Scientist: The target is a BRCT domain-containing protein from Enterococcus, possibly just one domain of it. Our nanobody's site spans helices, loops and a short stretch of strand. Numbering is sequential along each chain.

Target: MNQKYLVFTGTLSTMTRKQAQALVVALGGESQTSVTKQTTHLVIGASRPTLFDESHSFKYQMVEKMKNDGQTIQCIDERAFLEGAITELQRRVRNL

Starting nanobody: QVQLVESGGGLVQPGGSLRLSCAASGFTGEIGYRAWFRQAPGKEREGVSWLAAENGLKTYVDSVKDRFTISRHNANNTVYLQMNMLKPEDTAIYYCAAEQDVDEGGNEVEKIYWGQGTQVTVSS

Computed backbone of the complex, before any changes:
Amino acid sequence: MNQKYLVFTGTLSTMTRKQAQALVVALGGESQTSVTKQTTHLVIGASRPTLFDESHSFKYQMVEKMKNDGQTIQCIDERAFLEGAITELQRRVRNL
Amino acid sequence: QVQLVESGGGLVQPGGSLRLSCAASGFTGEIGYRAWFRQAPGKEREGVSWLAAENGLKTYVDSVKDRFTISRHNANNTVYLQMNMLKPEDTAIYYCAAEQDVDEGGNEVEKIYWGQGTQVTVSS
């Protein structure tokens, strides 16, 4: 079980945000719509194509400030997110 | 259609206080994040404070911690920036901003809307 509190920013290439959030819940994690004091991971997808700014969503900016203030938050890309999901599914298969 | 209107700027002496307001209208979905930015003469626009609207979580740039407070009035979608112990280096045009995280259908958009700005001048 992934004991993680995940927030998503940007666009995933392999699934919708709703699907990714449902996958987190299915694997025993917490999916968050907003950053909280309990947030453990920020999943960073692709930047919005119509913005000239890079990946500087307010969600991202808040996470950076919270990390500077001492909260442990891992920023991961889509690949790392999916690899974590695969690892949890493999663990569940092994425990059948 | 989306409008953000700042008010409350002005001239104040060092050590003084001001309260900025930002009224938001015209949004067709939930605004996920609210923020204040500022731009001093000759400088790039910088973030000052951020608020996650759903849970009230707040963050600040280090230079304003313990002097500025962001808050939200739940009923009228207005966000405030209470600025205390103002310094000359706080002189800037202050912009409120809002980020819509998702649209009505739940699709990610993460679009940022900006107000027109309000001048804050801290001078003796």

Colleague: All structures and outcomes here are computed, and none has experimental support. Each candidate is compared with the template, the best design so far.

Scientist: What does Ala98Leu/Glu99Tyr do in CDR3? Ala98 grazes target Phe58, while Glu99 lies against target Ser57 and Phe58, hydrogen-bonding to the latter's backbone.

Colleague: It is computed to be unfavorable. Leu98 makes no lasting contact, and Tyr99 meets target Phe58 and Lys59 without the backbone bond, which may be the cost.

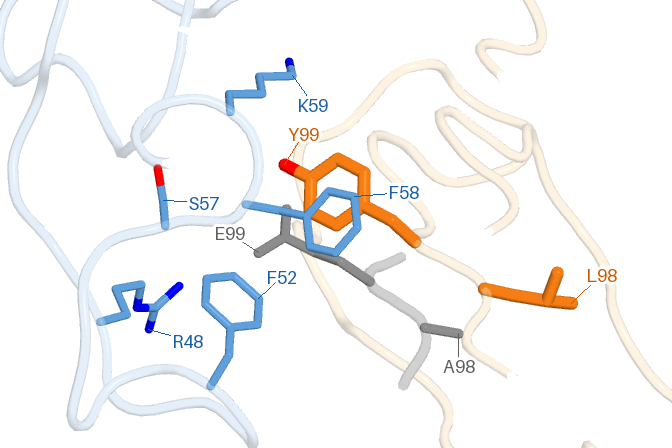
Ala98Leu/Glu99Tyr near target Ser57, Phe58 and Lys59, with old side chains gray, new ones orange and target residues blue. These views use one predicted model apiece and draw its polar contacts as dashes; only those that persist from model to model count as bonds in the text.

Scientist: And Tyr33Gly/Ala98Ile? In CDR1, Tyr33 touches target Phe58, Lys59 and Met62 and bonds to the backbone of target Val35.

Colleague: The predicted effect is neutral, so the template stays. Both new residues only brush target Phe58. The contacts don't explain why losing the tyrosine is tolerated.

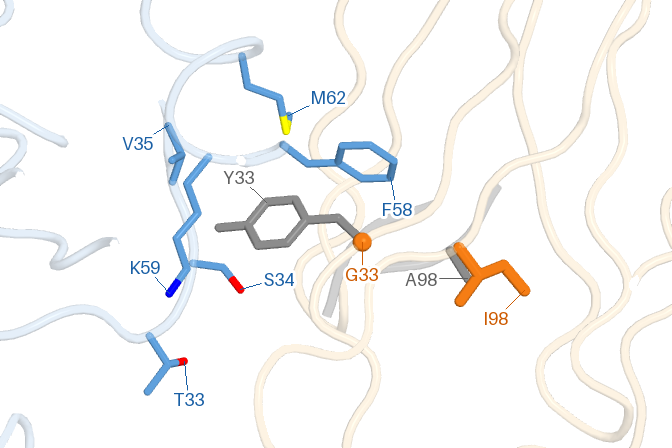
Tyr33Gly/Ala98Ile with target Val35, Phe58, Lys59 and Met62.

Scientist: Ala97Ile enlarges a CDR3 residue resting on target Phe58.

Colleague: That is expected to hurt. Ile97 keeps the contact, but binder Glu99 loses target Ser57, suggesting that the bulk disturbs nearby packing.

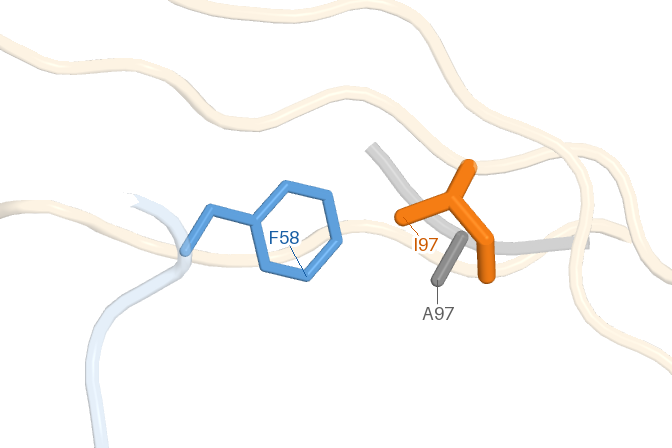
Ala97Ile beside target Phe58.

Scientist: Tyr33Thr/Ile112Trp replaces the tyrosine and a CDR3 isoleucine, both touching target Phe58.

Colleague: The calculation disfavors it. Both replacements reach that ring, but the nanobody shifts, and its Ala35 and Phe37 lose contact with it. Either substitution could be responsible.

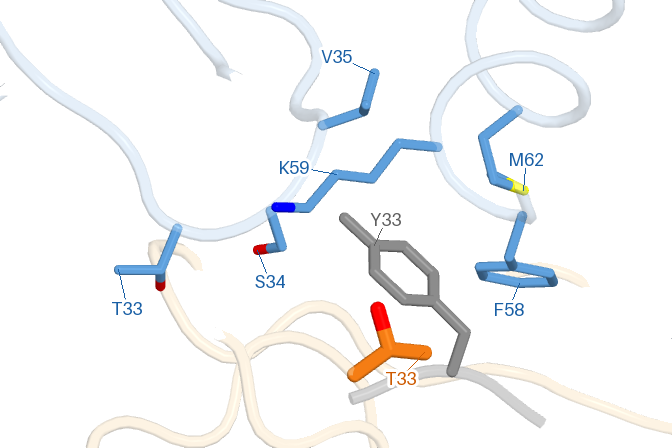
Tyr33Thr with target Val35, Phe58 and Met62.

Scientist: What about Asp103Glu/Glu110Asp in CDR3? Asp103 has no stable partner. Glu110 hydrogen-bonds to target Thr9 and the Gly10 backbone, and forms a salt bridge with target Arg17.

Colleague: This is expected to enhance affinity and becomes the template. The longer Glu103 reaches target Lys18, while the shorter Asp110 keeps the old partners and adds target Ser57 and a salt bridge to target Lys59. Better charge pairing probably helps, though neither substitution is isolated.

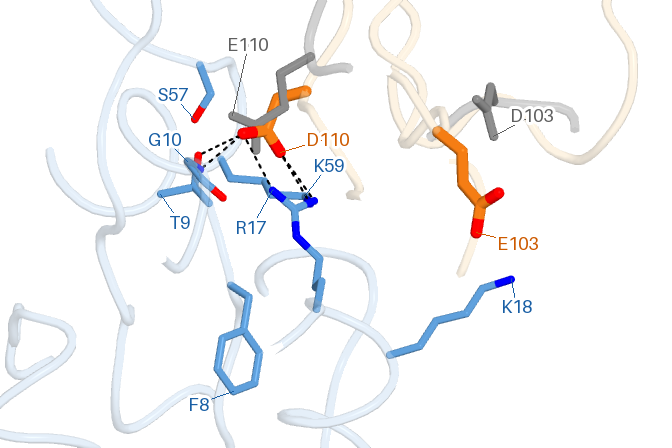
Asp103Glu/Glu110Asp with target Thr9, Arg17, Lys18 and Lys59.

Scientist: And Glu99Tyr alone? Glu99 now bonds to the backbones of target Phe58 and Lys59.

Colleague: The predicted effect is strongly negative. Tyrosine touches both residues but bonds to neither. A carboxylate can accept hydrogen bonds from backbone amides, and the ring apparently cannot compensate for their loss.

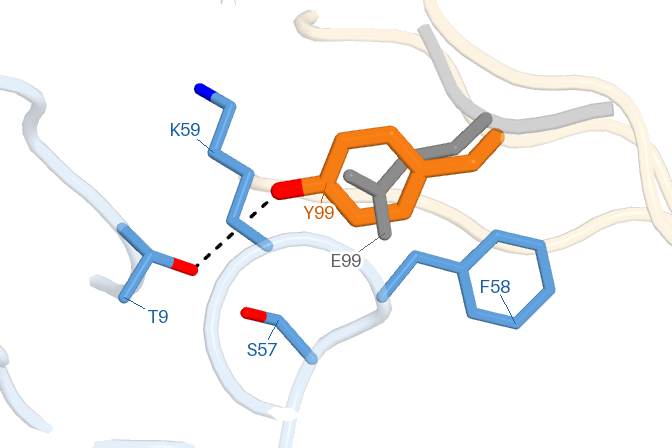
Glu99Tyr with target Ser57, Phe58 and Lys59.

Scientist: Glu103Arg/Asp110Asn changes the acids paired with target Lys18, Arg17 and Lys59.

Colleague: It is expected to reduce affinity. Arg103 finds no steady partner, and Asn110 hydrogen-bonds to target Thr9, Gly10 and Arg17 without salt bridges. Negative charge therefore seems to matter at one or both positions.

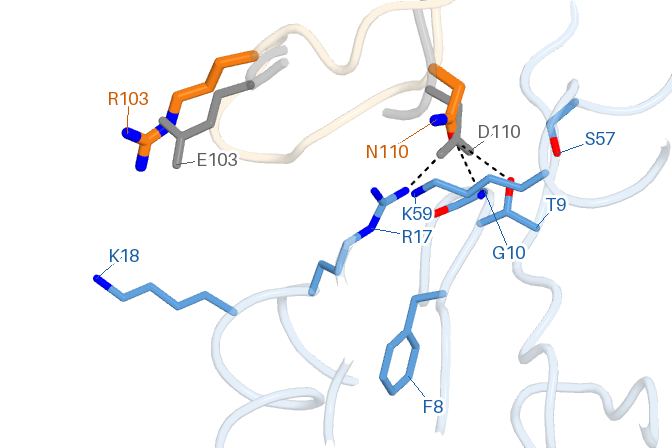
Glu103Arg/Asp110Asn with target Arg17, Lys18 and Lys59.

Scientist: How does Tyr33Asn/Glu99Thr fare? Both old residues bond to the target backbone, the tyrosine at Val35 and the glutamate at Phe58 and Lys59.

Colleague: It is computed to be highly unfavorable. Both replacements touch target Phe58, and Asn33 also meets target Met62, but those bonds vanish. Since a candidate with Gly33 holds level, I suspect the loss of Glu99 more.

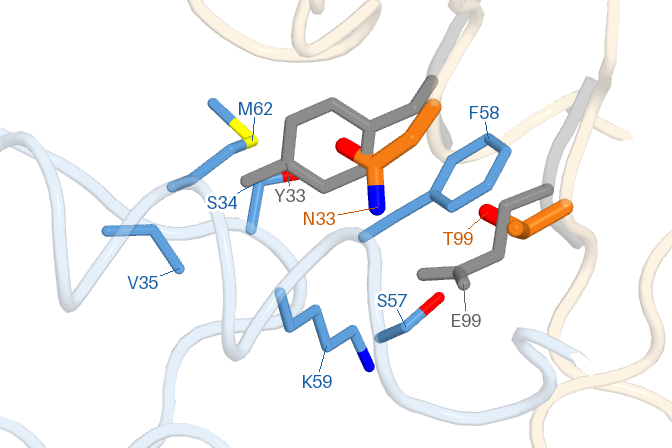
Tyr33Asn/Glu99Thr with target Val35, Phe58 and Lys59.

Scientist: Ala52Val is in CDR2, where the alanine now just skims target Ser34.

Colleague: The calculation favors it, and it joins the template. Val52 settles against target Met62, and binder Trp50 gains packing with target Gln61. The larger nonpolar group plausibly fills space beside the methionine.

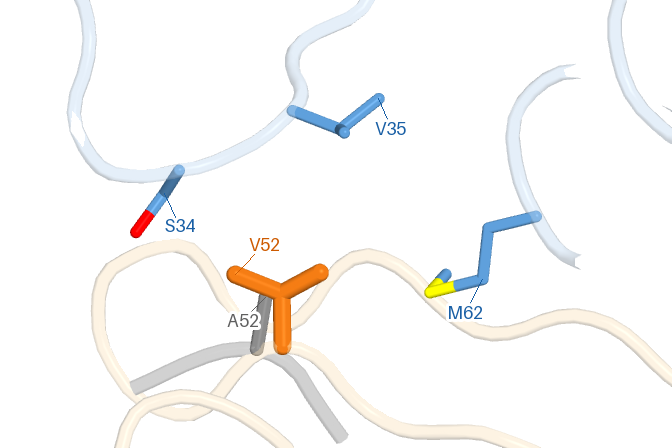
Ala52Val with target Ser34, Val35 and Met62.

Scientist: And Leu57Phe/Thr59Val, also in CDR2? Leu57 covers target Val35, Thr36, Lys37, Met62 and Met66, and Thr59 meets target Met62 and Lys65.

Colleague: Little change is predicted, so neither is kept. The new residues retain all those partners except target Thr36, so they probably offer similar packing.

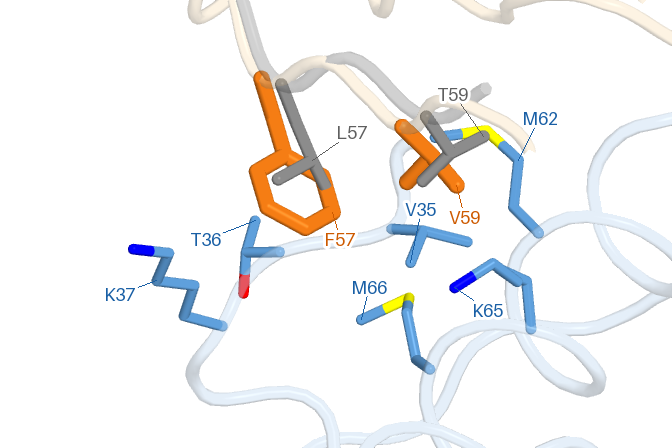
Leu57Phe/Thr59Val with target Lys37, Met62, Lys65 and Met66.

Scientist: Ala35Trp replaces a CDR1 alanine lying against target Phe58.

Colleague: That is expected to hurt greatly. Trp35 reaches target Phe58, Gln61 and Met62, but binder Tyr33 and Trp50 both lose the phenylalanine, and Trp50 loses its hydrogen bond to target Gln61. The indole seems to crowd out its neighbors.

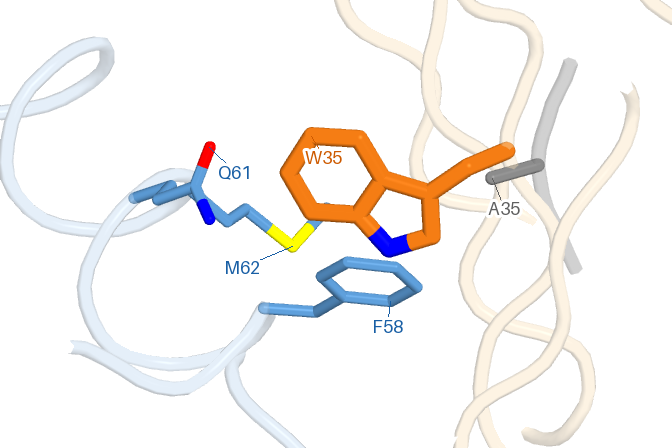
Ala35Trp with target Phe58, Gln61 and Met62.

Scientist: What of Tyr33Lys/Leu57Phe? Both old residues contact target Val35 and Met62, and the tyrosine also touches target Phe58 and Lys59.

Colleague: It is strongly disfavored by the calculation. Both positions lose target Val35, and Lys33 puts a positive charge beside target Lys59. Repulsion is a likely cause, given that Phe57 is tolerated alongside binder Val59.

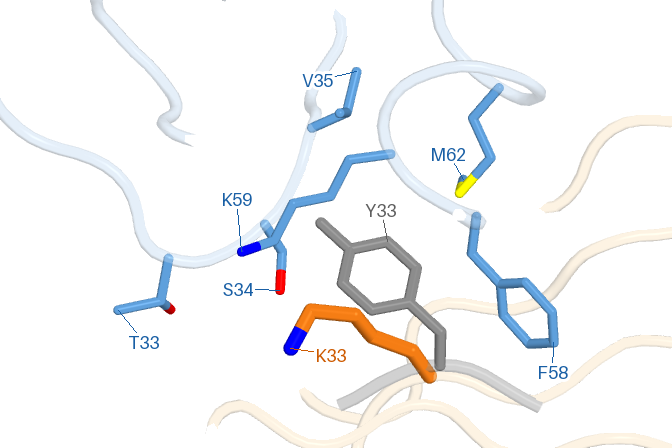
Tyr33Lys with target Val35, Phe58 and Lys59.

Scientist: Asp101Glu lengthens a CDR3 acid bridging target Arg17 and Lys59.

Colleague: It is computed to be about neutral and isn't adopted. Glu101 keeps only target Arg17, and binder Asp110 loses its bond to target Gly10. New bonds from binder Glu108 to target Arg17 and Lys18 may compensate.

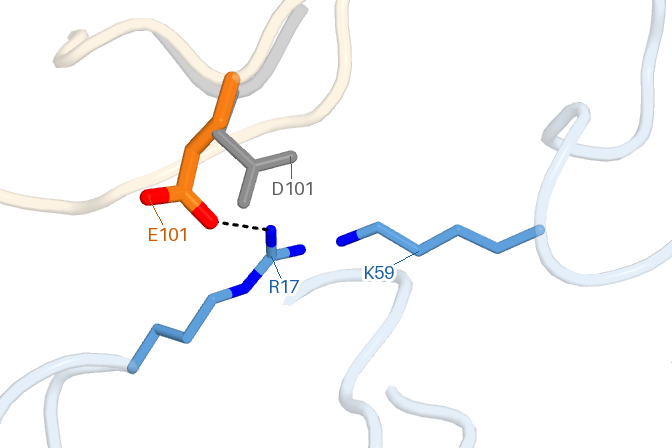
Asp101Glu with target Arg17 and Lys59.

Scientist: And Asp101Trp/Asp110Asn? Each aspartate pairs with both target Arg17 and Lys59.

Colleague: It is expected to reduce affinity sharply. No reliable binding geometry emerges, so the new contacts are unknown. Removing both acids from that basic patch is a plausible cause, as is the added bulk.

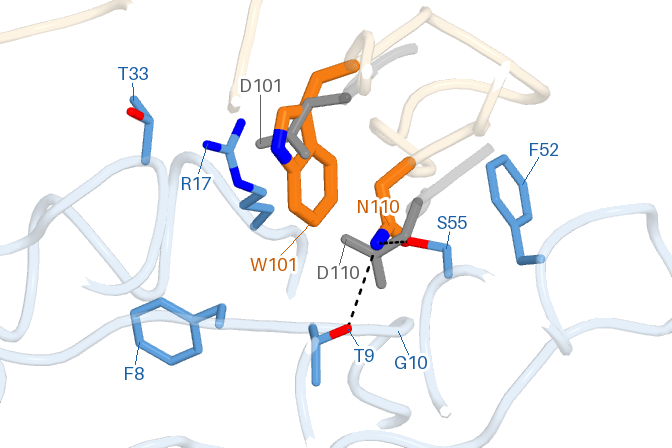
Asp101Trp/Asp110Asn with target Thr9, Gly10 and Arg17.

Scientist: Lys58Thr changes a CDR2 residue with no persistent target contact.

Colleague: The calculation is indifferent, and the template stands. Thr58 only grazes target Met62, presumably too lightly to matter.

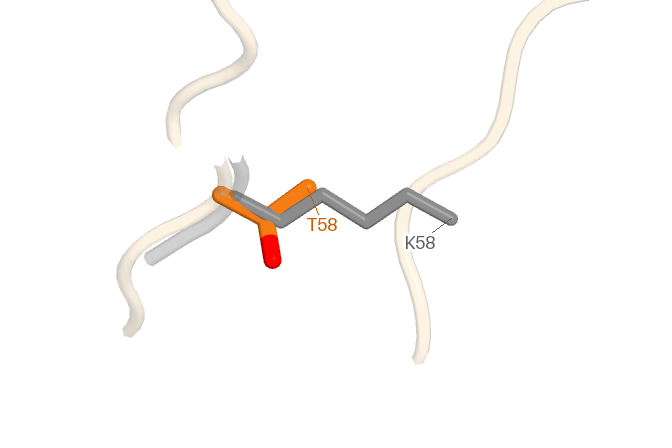
Lys58Thr, with no target residue near enough to draw.

Scientist: Tyr33Ile/Trp50Leu replaces two aromatics touching target Phe58 and Met62. Tyr33 also bonds to the backbone of target Thr33 and Val35, and Trp50 bonds to target Gln61.

Colleague: The predicted effect is positive, making this the template. Those bonds go, but Ile33 contacts target Phe58 and Lys59, Leu50 contacts target Phe58 and Met62, and framework Trp114 now reaches that phenylalanine too. Smaller aliphatic groups may fit around its ring better, though the credit belongs to the pair.

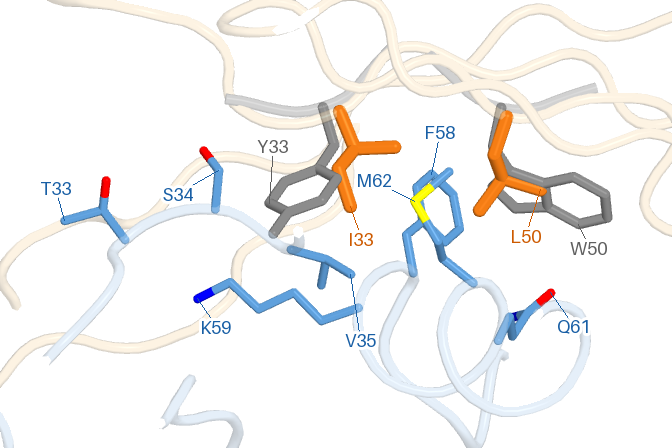
Tyr33Ile/Trp50Leu with target Phe58, Lys59, Gln61 and Met62.

Scientist: How about Leu51Ile/Asp110Phe? Leu51 in CDR2 brushes target Met62, while Asp110 engages target Thr9, Gly10, Arg17, Ser57 and Lys59.

Colleague: It is computed to be very unfavorable, and the nanobody cannot be placed with confidence. Phenylalanine cannot reproduce the aspartate's polar network, which seems a likelier cause than the conservative Leu51Ile.

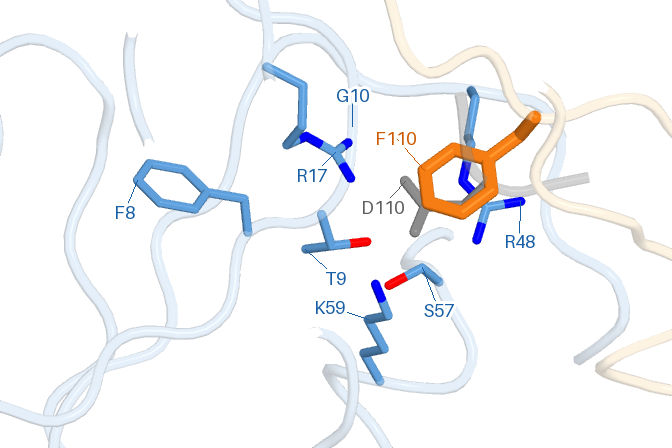
Asp110Phe with target Thr9, Arg17 and Lys59.

Scientist: And Glu99Phe/Glu108Met? Glu99 holds the backbone of target Phe58 and Lys59, and Glu108 in CDR3 leans on target Arg17.

Colleague: The calculation heavily disfavors it, leaving no dependable complex to inspect. That fits the other Glu99 replacements, although Met108 may contribute.

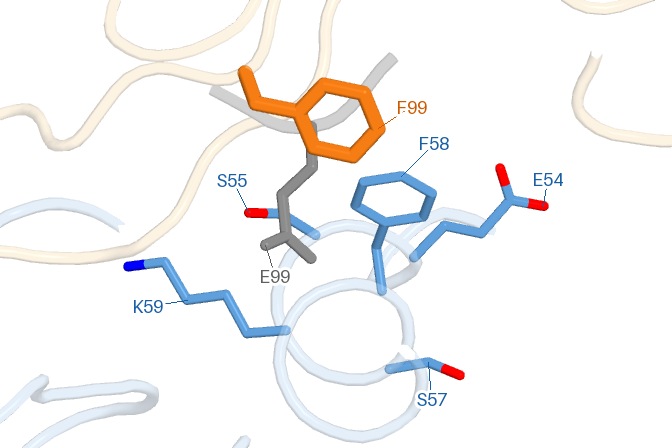
Glu99Phe with target Ser57, Phe58 and Lys59.

Scientist: Which design comes out best overall?

Colleague: The one carrying Tyr33Ile/Trp50Leu/Ala52Val/Asp103Glu/Glu110Asp. It is computed to be far more favorable than the start, with a confidently predicted interface.

Final nanobody: QVQLVESGGGLVQPGGSLRLSCAASGFTGEIGIRAWFRQAPGKEREGVSLLVAENGLKTYVDSVKDRFTISRHNANNTVYLQMNMLKPEDTAIYYCAAEQDVEEGGNEVDKIYWGQGTQVTVSS

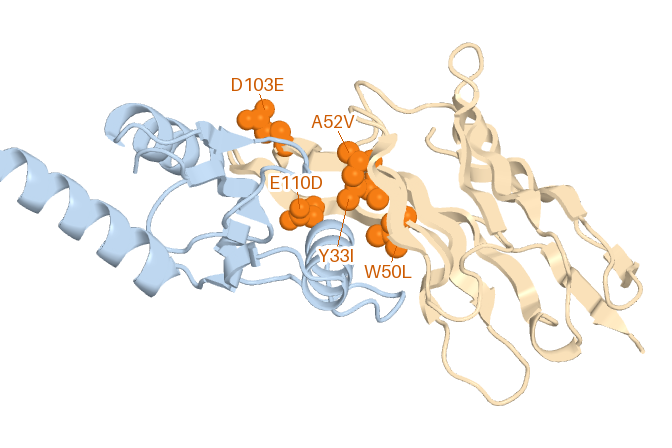
The final complex, with the target pale blue, the binder pale orange and side chains that differ from the start as orange spheres.

Scientist: So what does this target want from a binder?

Colleague: The predictions favor a nonpolar surface around target Phe58 and Met62, with medium-sized aliphatic residues at binder positions 33, 50 and 52, and small alanines at 35 and 97. They also favor an acidic CDR3: Glu99 for the backbone of target Phe58 and Lys59, Asp101 and Asp110 for target Arg17 and Lys59, and Glu103 for target Lys18. Binder positions 57 to 59 appear more tolerant, and 101 accepts either acid. In the binder, the predictions argue against bulk at 35 or 97, positive charge at 33, replacing Glu99, and removing the acids that face the target's basic patch.